# Mutating an antibody Fv against a Paenibacillus GOLD domain-containing protein

The target is a GOLD domain-containing protein from Paenibacillus sp. MY03: MLLMSGGAKNYFGELSFRKGETFKISVVSENDVELEIGILSITTEQVFSDIVKSGEGEFTITIPEAGEYRIYVSDKDEQSTNFVMKLSKAIEGPIV

The starting Fv, numbered sequentially along each chain, is: VH: QVQLVESGGGVVQPGGSLRLSCAASGFIFENIDLHWVRQVPGKGLEWVAIIRLGSSNTYYADSVQGRFTISRDNSKKTLFLRMNSLRAEDTAVYYCAKIDVRTLGIAYWGQGTLVTVSS VL: DIQMTQSPSTLSASVGDRVTITCRASQGIYNDLAWYQQKPGKAPKLLIYKASSLQSGVPSRFSGSGSGTEFTLTITSLQPEDFATYYCQQYNGKSTFGQGTKVEIK

Modelled complex:
């Protein structure tokens, strides 16, 4: 479980996956902001994401290619938005 | 290989407007944060603006807030900086810049385009 | 905004010297700090990210240290190609750069 702030910072953590793993992010934000949550491949820069509209929701993906990924969150607010994430896999690198 | 090529610089009077462009290639344009950074000739670097992946999430340095607009056209792989209400202190070389997703540092820079604000 | 203060503004050194450049943040930025090298007429080049991690292709004589508010770039054996201006940059919030340190070779 991670407590994080959005705003100018967009990428969080580093995760390694094998092809075919299932990964899930659950999020609850401080307010009812619209969030795009997902993962970004470090190797290919491909994004796999979904929109969470009422400040609470989840994203699930079956990993299409083995490799390293970052969690990313994007909001439309120019101010930081606090949120809590739960991950189905532990982050392997420093939170950025 | 990542390439960033700025254009649109020139001479403009105070109070005027200008739009800079940055043609990009070698990466998935819409999936990455992009920056504008400027440098007054002979002086230091000053961060200007960022547009995050997803096009709608933008942030600006206080010195340009309300006067400059960063945007991008994902179909043309082009980043823009619209500069309004220009002042003498906006005179600078403007760099288009891209982060490296692994390091999150600004690893890729264009060659820059000069904007001169002069009466 | 978070202000970054570099020191010194100018530094003269000889080939082979150990040089140290410091950067101070006006508030804590964890390790969200990068160092750049810039030569005249060229765009900046990323040297160090996350305060202490060496960018790929950068010689090992460059190193970074620090966390929180105090950061240091060290060149352990200055080479002729190392004369340049060096900048720190925080990316904890809206990015800001230090004012730069010019390293001149005697």
């Amino acid at each position: 479980m991670l407590l994080m702030s959005g705003g100018a910072k967009n990428y969080f953590g580093e995760l390694s996956f094998r092809k075919g793993e299932t990964f899930k992010i659950s999020v609850v934000s401080e307010n009812d902001v619209e969030l795009e949550i997902g993962i970004l491949s470090i190797t290919t820069e491909q994004v796999f994401s979904d929109i969470v509209k009422s400040g609470e929701g989840e994203f699930t993906i079956t990993i299409p290619e083995a490799g390293e990924y970052r969690i990313y969150v994007s909001d439309k607010d120019e101010q930081s938005t606090n949120f809590v994430m739960k991950l189905s896999k532990a982050i392997e690198g420093p939170i950025v | 290989q990542v390439q960033l090529v700025e254009s649109g610089g020139g001479v403009v009077q105070p109070g005027g407007s200008l739009r800079l462009s940055c043609a990009a290639s070698g990466f998935i344009f819409e999936n990455i944060d992009l920056h504008w950074v400027r440098q007054v000739p002979g002086k230091g670097l000053e961060w200007v603006a960022i547009i995050r992946l997803g096009s709608s999430n933008t942030y600006y340095a206080d010195s340009v807030q309300g006067r400059f607009t960063i945007s991008r056209d994902n179909s043309k792989k082009t980043l823009f900086l619209r500069m309004n209400s220009l002042r003498a202190e906006d005179t600078a070389v403007y760099y288009c810049a891209k982060i490296d997703v692994r390091t999150l540092g600004i690893a890729y820079w264009g060659q820059g385009t000069l904007v001169t604000v002069s009466s | 905004d978070i202000q970054m203060t570099q020191s010194p503004s100018t530094l003269s050194a000889s080939v082979g010297d150990r040089v140290t450049i410091t950067c101070r943040a006006s508030q804590g930025i964890y390790n969200d700090l990068a160092w750049y090298q810039q030569k005249p007429g060229k765009a900046p080049k990323l040297l160090i990210y996350k305060a202490s991690s060496l960018q790929s292709g950068v010689p090992s004589r460059f190193s970074g240290s620090g966390s929180g508010t105090e950061f240091t770039l060290t060149i352990t054996s200055l080479q002729p190609e190392d004369f340049a201006t060096y900048y720190c940059q925080q990316y904890n919030g809206k990015s800001t750069f230090g004012q730069g340190t010019k390293v001149e070779i005697k």

Every structure and binding effect here comes from prediction rather than measurement.

## Step 1: heavy I99L

Would ordering heavy I99L give me a better binder than my reference, the starting design? No, a predicted equivalent, so the reference stays. In CDR-H3, isoleucine and leucine both rest against target Y11. They are equally large and hydrophobic, and the aromatic ring appears to accept either shape.

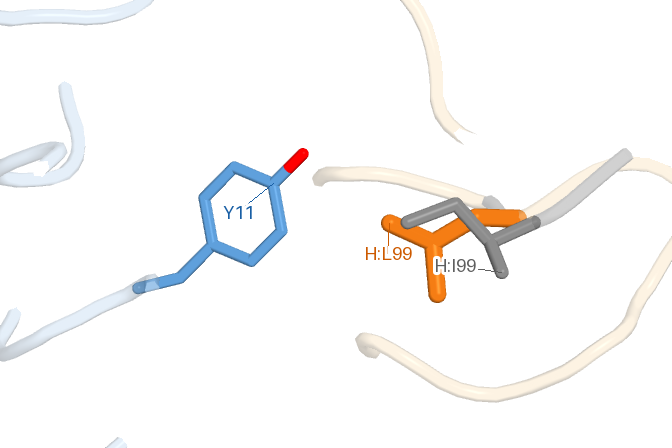
Heavy I99L beside target Y11, with the old side chain gray, the new one orange and the target blue. The close-ups each come from a single predicted structure, whose polar contacts are dashed; the text follows the consensus of the predictions, so the two can differ.

## Step 2: heavy F27W/I99V/R102P, light K94N

Could you check whether these mutations give the target a stronger partner? No, a much weaker one is predicted, with no reliable pose.

Heavy R102 in CDR-H3 forms salt bridges with target E14 and E68, leans on I42 and hydrogen-bonds to R70 through its backbone. Proline lacks both the charge and a backbone NH, making it a plausible culprit. However, heavy I99V also shrinks a contact with target Y11, and the other mutations alter the interface's fringe.

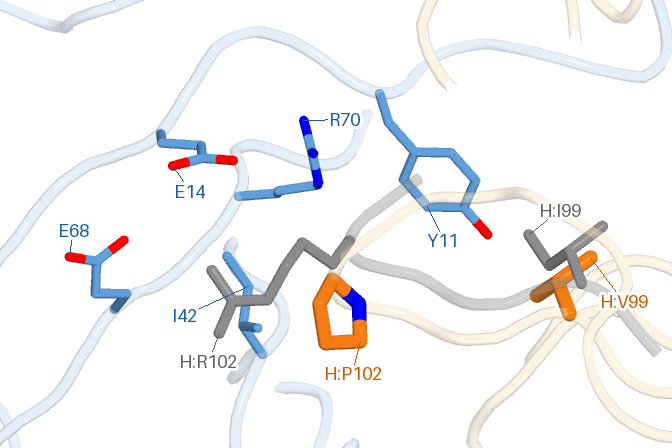
Heavy R102P/I99V with target Y11, E14, I42, E68 and R70.

## Step 3: heavy N31V/D33E/R52G, light D32N

Real talk, is this set bad news for binding? Yes, predicted binding suffers badly, and the pose becomes uncertain.

In the reference, heavy N31 hydrogen-bonds to target E45's backbone, heavy D33 to N10 and Y11, and heavy R52 to N10 and G7's backbone. Light D32 pairs with target K9. Valine and glycine offer no side-chain hydrogen bonds, and asparagine drops the charge, so too much of this polar network may go at once.

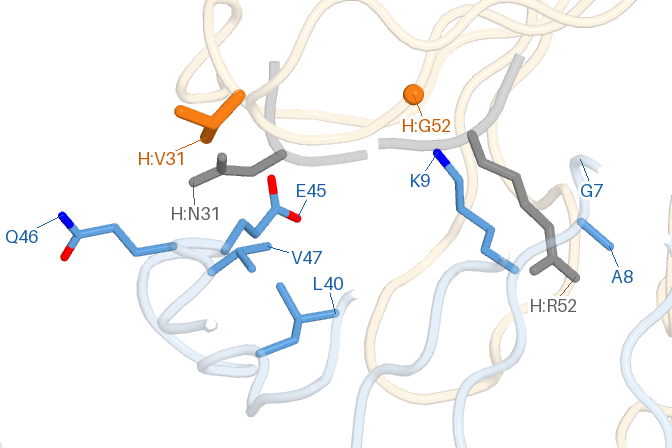
Heavy R52G/N31V near target G7, A8, K9, E45 and V47.

## Step 4: heavy F27L/Y59S/L104S, light G93T

Would ordering this combination get me a better binder? No, a worse one is predicted, without a dependable pose.

Heavy Y59 in CDR-H2 lies against target G7, A8 and E78, while heavy L104 in CDR-H3 meets Y11, R70 and V96. Serines would cover far less of those surfaces, which may explain the loss. Heavy F27 and light G93 only graze the target, though their mutations cannot be cleared.

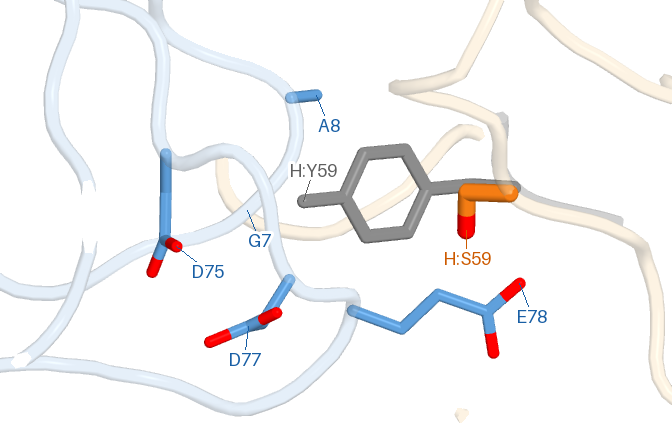
Heavy Y59S near target G7, A8 and E78.

## Step 5: heavy I99P

Does heavy I99P give the target a stronger partner? No, a weaker one in the prediction, with an unresolved pose. Since leucine is tolerated here, proline probably either reaches target Y11 poorly or constrains the CDR-H3 backbone in an unhelpful shape.

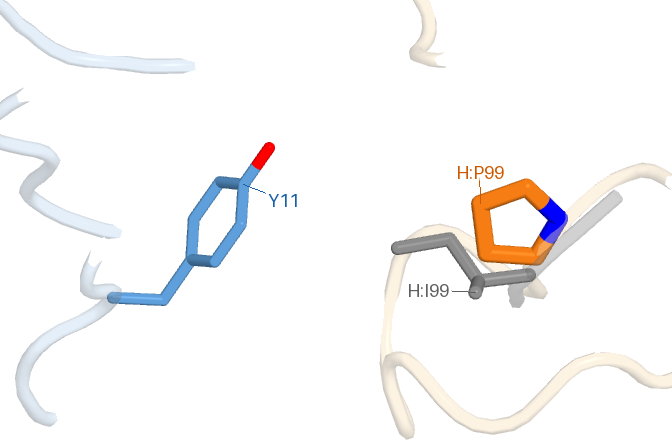
Heavy I99P beside target Y11.

## Step 6: heavy K98L/R102K/L104R, light D32E

Honestly, are these mutations bad news? Yes, predicted binding falls sharply, and no trustworthy pose emerges.

Heavy K98L removes the charge that pairs with target E45, and heavy L104R puts a positive charge where leucine meets target R70. Heavy R102K and light D32E keep their charges but change the geometry available for salt bridges. Any of these could contribute.

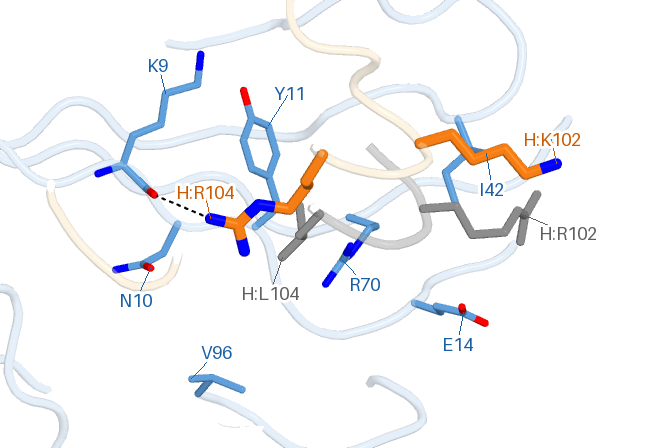
Heavy L104R/R102K near target Y11, E14, I42, R70 and V96.

## Step 7: heavy N31T/R102F

Would ordering heavy N31T/R102F improve on what I have? No, the modelled binder is far worse and its placement unclear. Phenylalanine cannot replace heavy R102's salt bridges to target E14 and E68. Threonine may also miss heavy N31's hydrogen bond to the target E45 backbone, so the blame cannot be divided.

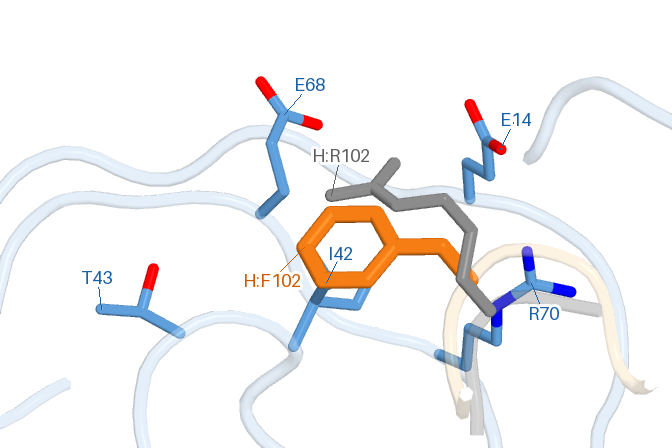
Heavy R102F with target E14, I42, E68 and R70.

## Step 8: heavy N31S/D33Q/T58L/Y59S

Could you check whether this set makes a stronger partner? No, a predicted equivalent, and it is not kept.

In CDR-H1, heavy S31 preserves the hydrogen bond to target E45's backbone and adds a backbone bond to Y11. Heavy Q33 still bonds to target N10 and lies against Y11, suggesting that this position can do without a charge. Heavy L58 and S59 make no lasting target contact, while heavy I28 and I32 settle against target E45. Heavy Y59 looks dispensable in this setting.

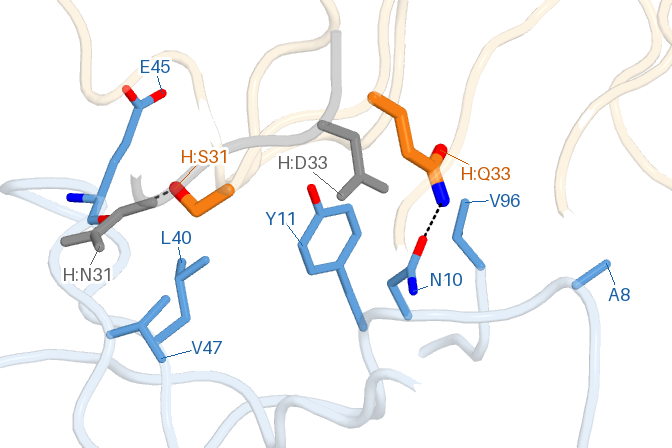
Heavy N31S/D33Q with target N10, Y11, E45 and V47.

## Step 9: heavy R102E, light N92S

Real talk, is heavy R102E with light N92S bad news? Yes, computed binding suffers.

Heavy E102 keeps the contact with target I42 and the backbone bond to R70, but the salt bridges to E14 and E68 vanish. Light residue 92 is peripheral before and after. An acid facing acids is the likelier cause, although this pair does not isolate it.

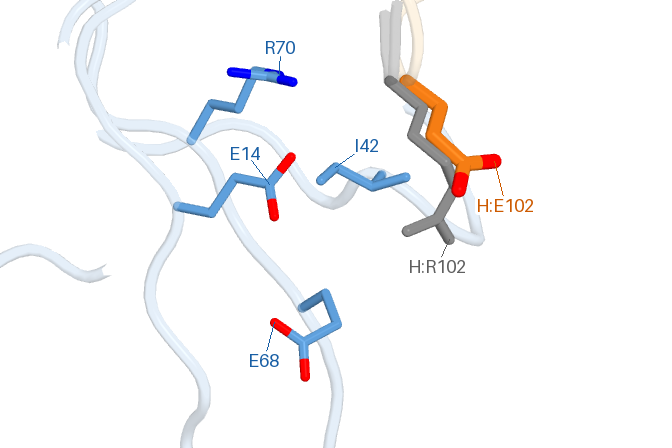
Heavy R102E with target E14, I42, E68 and R70.

## Step 10: heavy R102Y

Would ordering heavy R102Y give me a better binder? No, a far worse one is predicted, with no settled pose.

This mutation stands alone, so it shows that heavy R102 matters. Tyrosine cannot form salt bridges with target E14 and E68. Yet the glutamate variant loses those too and fares less badly, so a rigid ring probably also fits poorly where a flexible chain runs past target I42.

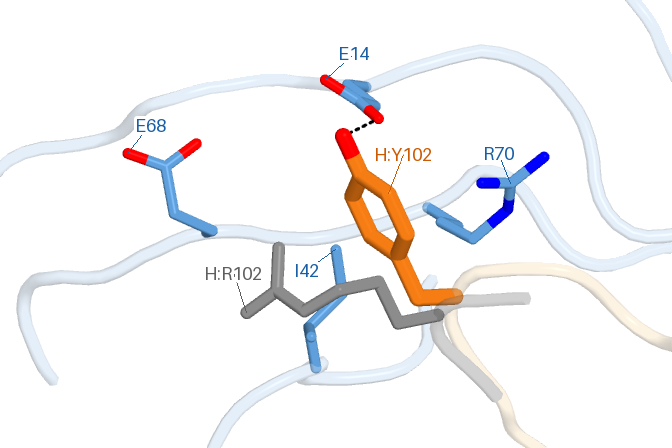
Heavy R102Y with target E14, I42, E68 and R70.

## Step 11: heavy Y59S, light D32Y

Does heavy Y59S with light D32Y give the target a stronger partner? No, the prediction is about level, and the reference stays.

Heavy S59 again lets go of target G7, A8 and E78. In CDR-L1, light Y32 trades the salt bridge with target K9 for nonpolar contact with P94 and V96. The new packing may offset the losses, or the lost contacts may be worth little.

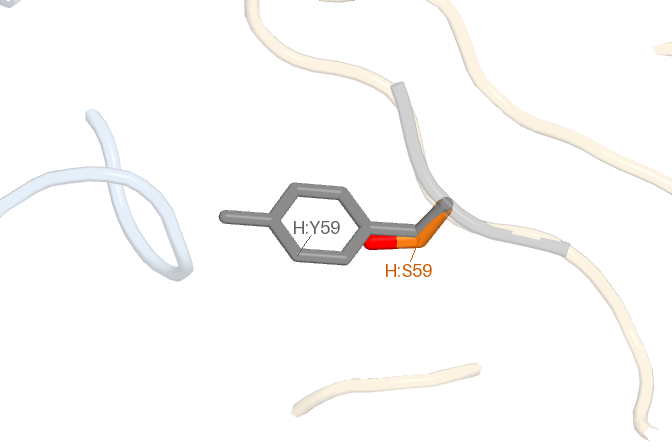
Heavy Y59S, with the old binder laid onto the new pose and no target residue close enough to draw.

## Step 12: heavy N31P/Y59W

Frankly, is heavy N31P/Y59W bad news? Yes, predicted binding drops.

Heavy P31 gives up asparagine's contacts with target E45 and V47. Heavy W59 lies along target K76, D77 and E78 instead of reaching G7 and A8, and heavy L53 loses touch with target Y11. The tolerated serine at heavy 31 keeps the E45 hydrogen bond, so its loss is a reasonable suspect, though tryptophan may contribute.

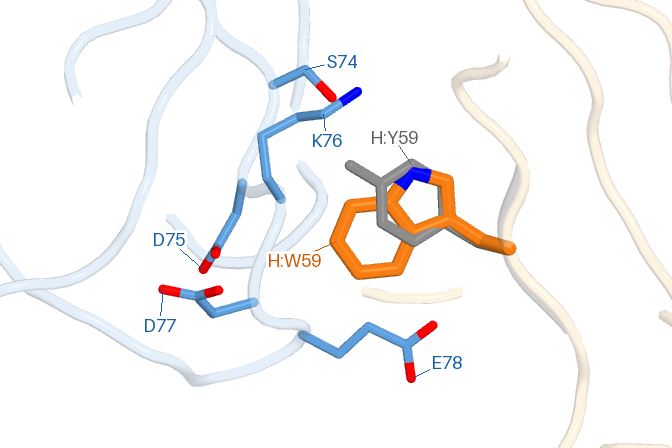
Heavy Y59W near target K76, D77 and E78, with the old binder laid onto the new pose.

## Step 13: heavy D33E/L53S

Would ordering heavy D33E/L53S give me a better binder? Yes, a better one is predicted, and it becomes the reference.

Heavy E33 still hydrogen-bonds to and rests against target Y11. In CDR-H2, heavy L53's packing against target Y11 and Y72 gives way to a backbone hydrogen bond from S53 to Y72. Heavy I32 gains contact with target E45, while heavy L104 loses V96. The smaller serine may let CDR-H2 approach the target strand more closely, but neither mutation can take sole credit.

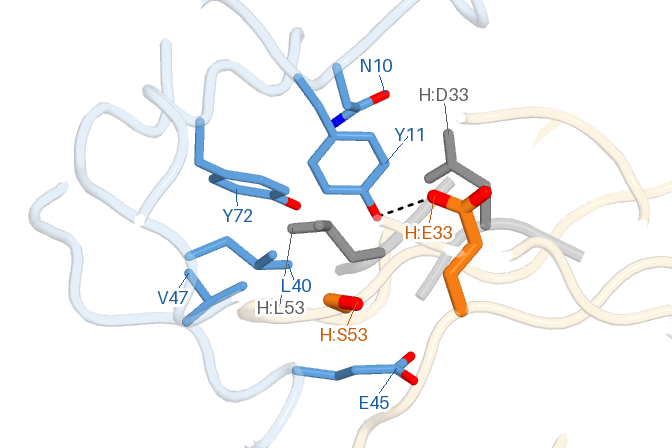
Heavy L53S/D33E with target N10, Y11 and Y72.

## Step 14: heavy N57E

Could you check whether heavy N57E makes a stronger partner than the new reference? No, a weaker one is computed. This CDR-H2 position keeps its hydrogen bond to target S74 but loses contact with K76. Target D75, D77 and E78 belong to the same stretch, so an added negative charge is plausibly repelled.

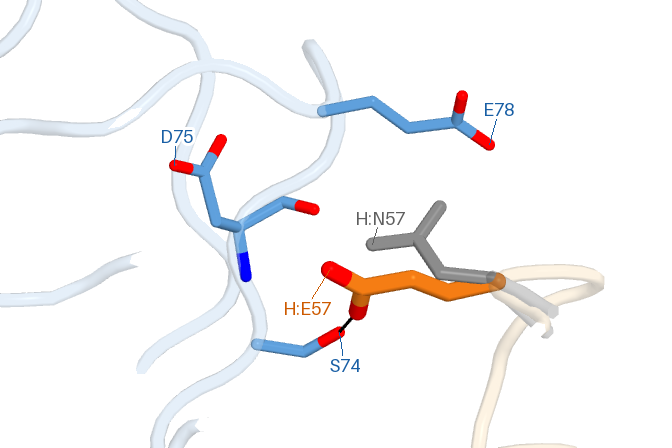
Heavy N57E near target S74, D75 and E78, with the old binder laid onto the new pose.

## Step 15: heavy I32Y/I99V

Real talk, is heavy I32Y/I99V bad news? Yes, predicted binding falls steeply and the pose is in doubt. Tyrosine may be too bulky where heavy I32 meets target E45, while valine offers target Y11 less surface than heavy I99 does. Either or both could be responsible.

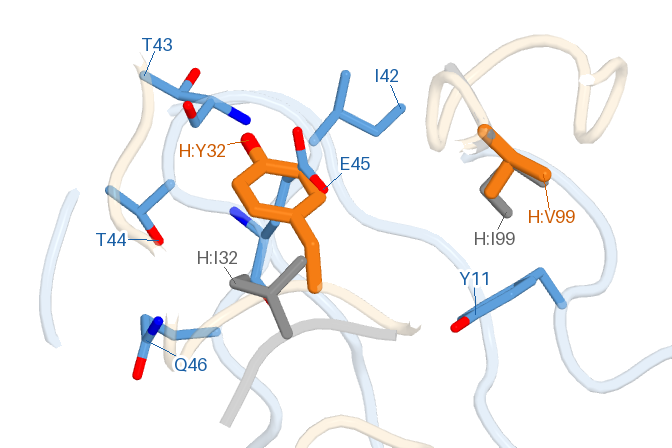
Heavy I32Y/I99V near target Y11 and E45, with the variant laid onto the earlier design's pose.

## Step 16: light G93L

Would ordering light G93L get me a better binder? Yes, the prediction improves, and this design becomes the reference.

Its own contacts do not explain why: the CDR-L3 glycine just brushes target A8, and leucine has no consistent target contact. New hydrogen bonds appear elsewhere, from heavy S53 to target N10 and from the backbones of heavy I28 and G54 to target E45 and S74, respectively. Replacing a flexible glycine may help indirectly by adjusting how the Fv sits.

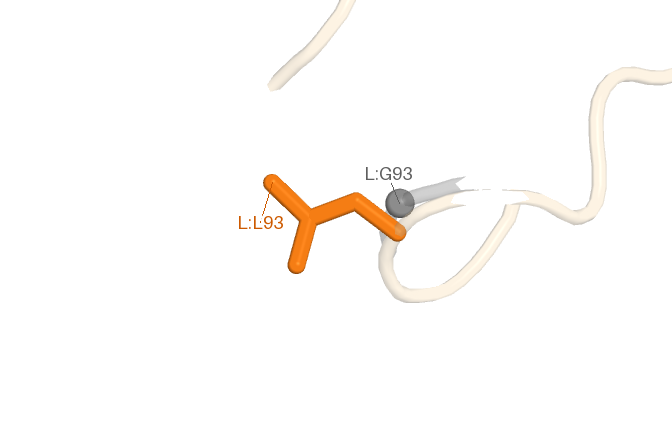
Light G93L, with the old binder laid onto the new pose and no target residue close enough to draw.

## Step 17: heavy I32F/E33T/N57D/Y59W

Does this set give the target a stronger partner? No, a far weaker one is predicted, with no credible pose.

Heavy I32F again brings a ring to the target E45 contact, and heavy E33T shortens a side chain that now bonds to target N10's backbone. Heavy N57D places an acid near target D75, D77 and E78, while heavy Y59W adds bulk by G7 and A8. Each is a possible cause.

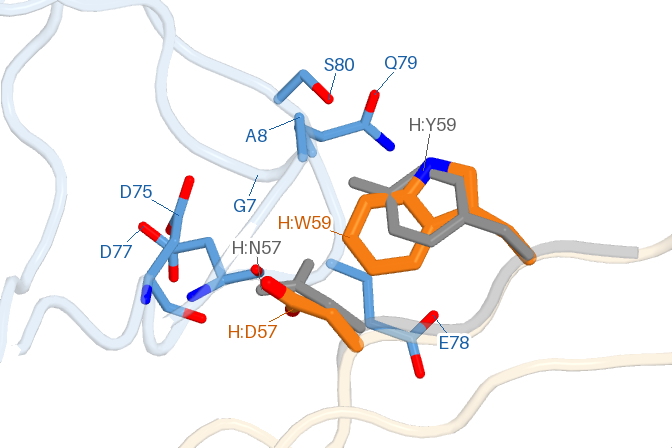
Heavy Y59W/N57D near target G7, A8, D75, D77 and E78, with the variant laid onto the earlier design's pose.

## Step 18: heavy N57H/D100S, light Y91L/N92G

Honestly, is this combination bad news? No, good news: predicted binding rises, and all these mutations are kept.

Heavy N57 only skims the target in the reference, whereas H57 hydrogen-bonds to the backbones of target D75 and D77 and rests against D75. Histidine can donate hydrogen bonds without bringing negative charge, which seems to suit this acidic stretch. Heavy S56, meanwhile, loses its hold on target E78.

Heavy residue 100 stays clear of the target, and light 91 and 92 still just brush target K9. Histidine offers the most visible explanation, but indirect help from the others remains possible.

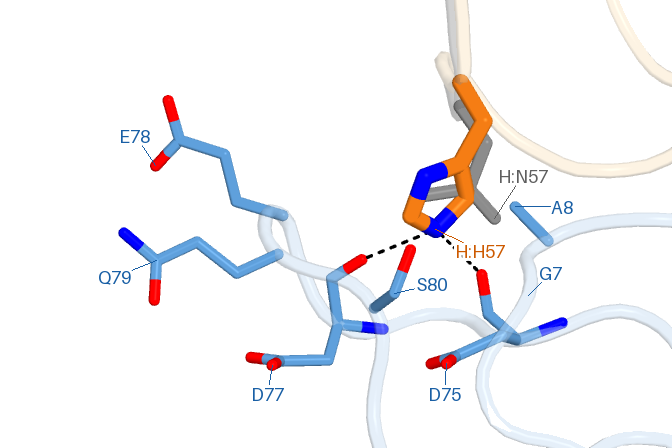
Heavy N57H with target D75, D77 and E78.

## The resulting design

The best design carries heavy D33E/L53S/N57H/D100S and light Y91L/N92G/G93L: VH: QVQLVESGGGVVQPGGSLRLSCAASGFIFENIELHWVRQVPGKGLEWVAIIRSGSSHTYYADSVQGRFTISRDNSKKTLFLRMNSLRAEDTAVYYCAKISVRTLGIAYWGQGTLVTVSS VL: DIQMTQSPSTLSASVGDRVTITCRASQGIYNDLAWYQQKPGKAPKLLIYKASSLQSGVPSRFSGSGSGTEFTLTITSLQPEDFATYYCQQLGLKSTFGQGTKVEIK

It is predicted to bind far better than the starting Fv, with a confidently modelled interface carried by the heavy chain.

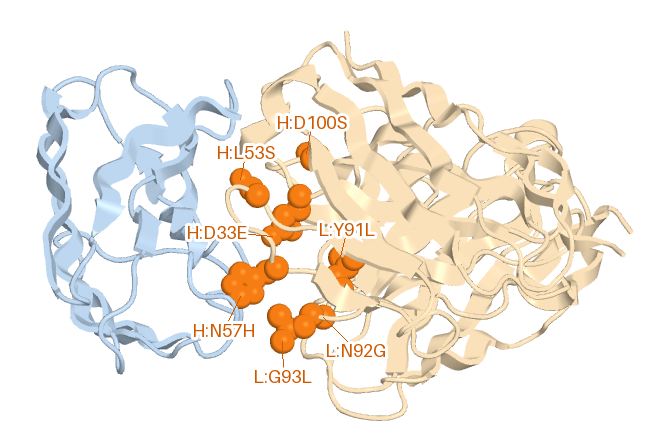
The whole final complex, with the target pale blue, the binder pale orange and side chains that differ from the start as orange spheres.

## What this target wants from a binder

In CDR-H3, the predictions favor hydrophobic side chains around target Y11, flanked by positive charges. Heavy I99, V101 and L104 all meet that ring, and leucine also serves at 99. Heavy K98 pairs with target E45, and heavy R102 ends up paired with E68. Every design replacing that arginine scores worse, whereas K98 and L104 are changed only in combinations and V101 never is.

In CDR-H1, the predictions favor a small hydrogen-bonding residue at heavy 31, isoleucine at 32 against target E45, and a polar side chain such as glutamate at 33 for target N10 and Y11. In CDR-H2, serine at heavy 53, glycine at 54 and histidine at 57 bond along the target from Y72 to D77. Heavy Y59 and light D32 look more negotiable, and leucine at light 93 seems to help indirectly.

The predictions argue against proline at heavy 99, a ring at heavy 102 and an acid at heavy 57. Less certainly, because they appear only in combinations, they also disfavor proline at heavy 31, aromatics at heavy 32 and valine at heavy 99.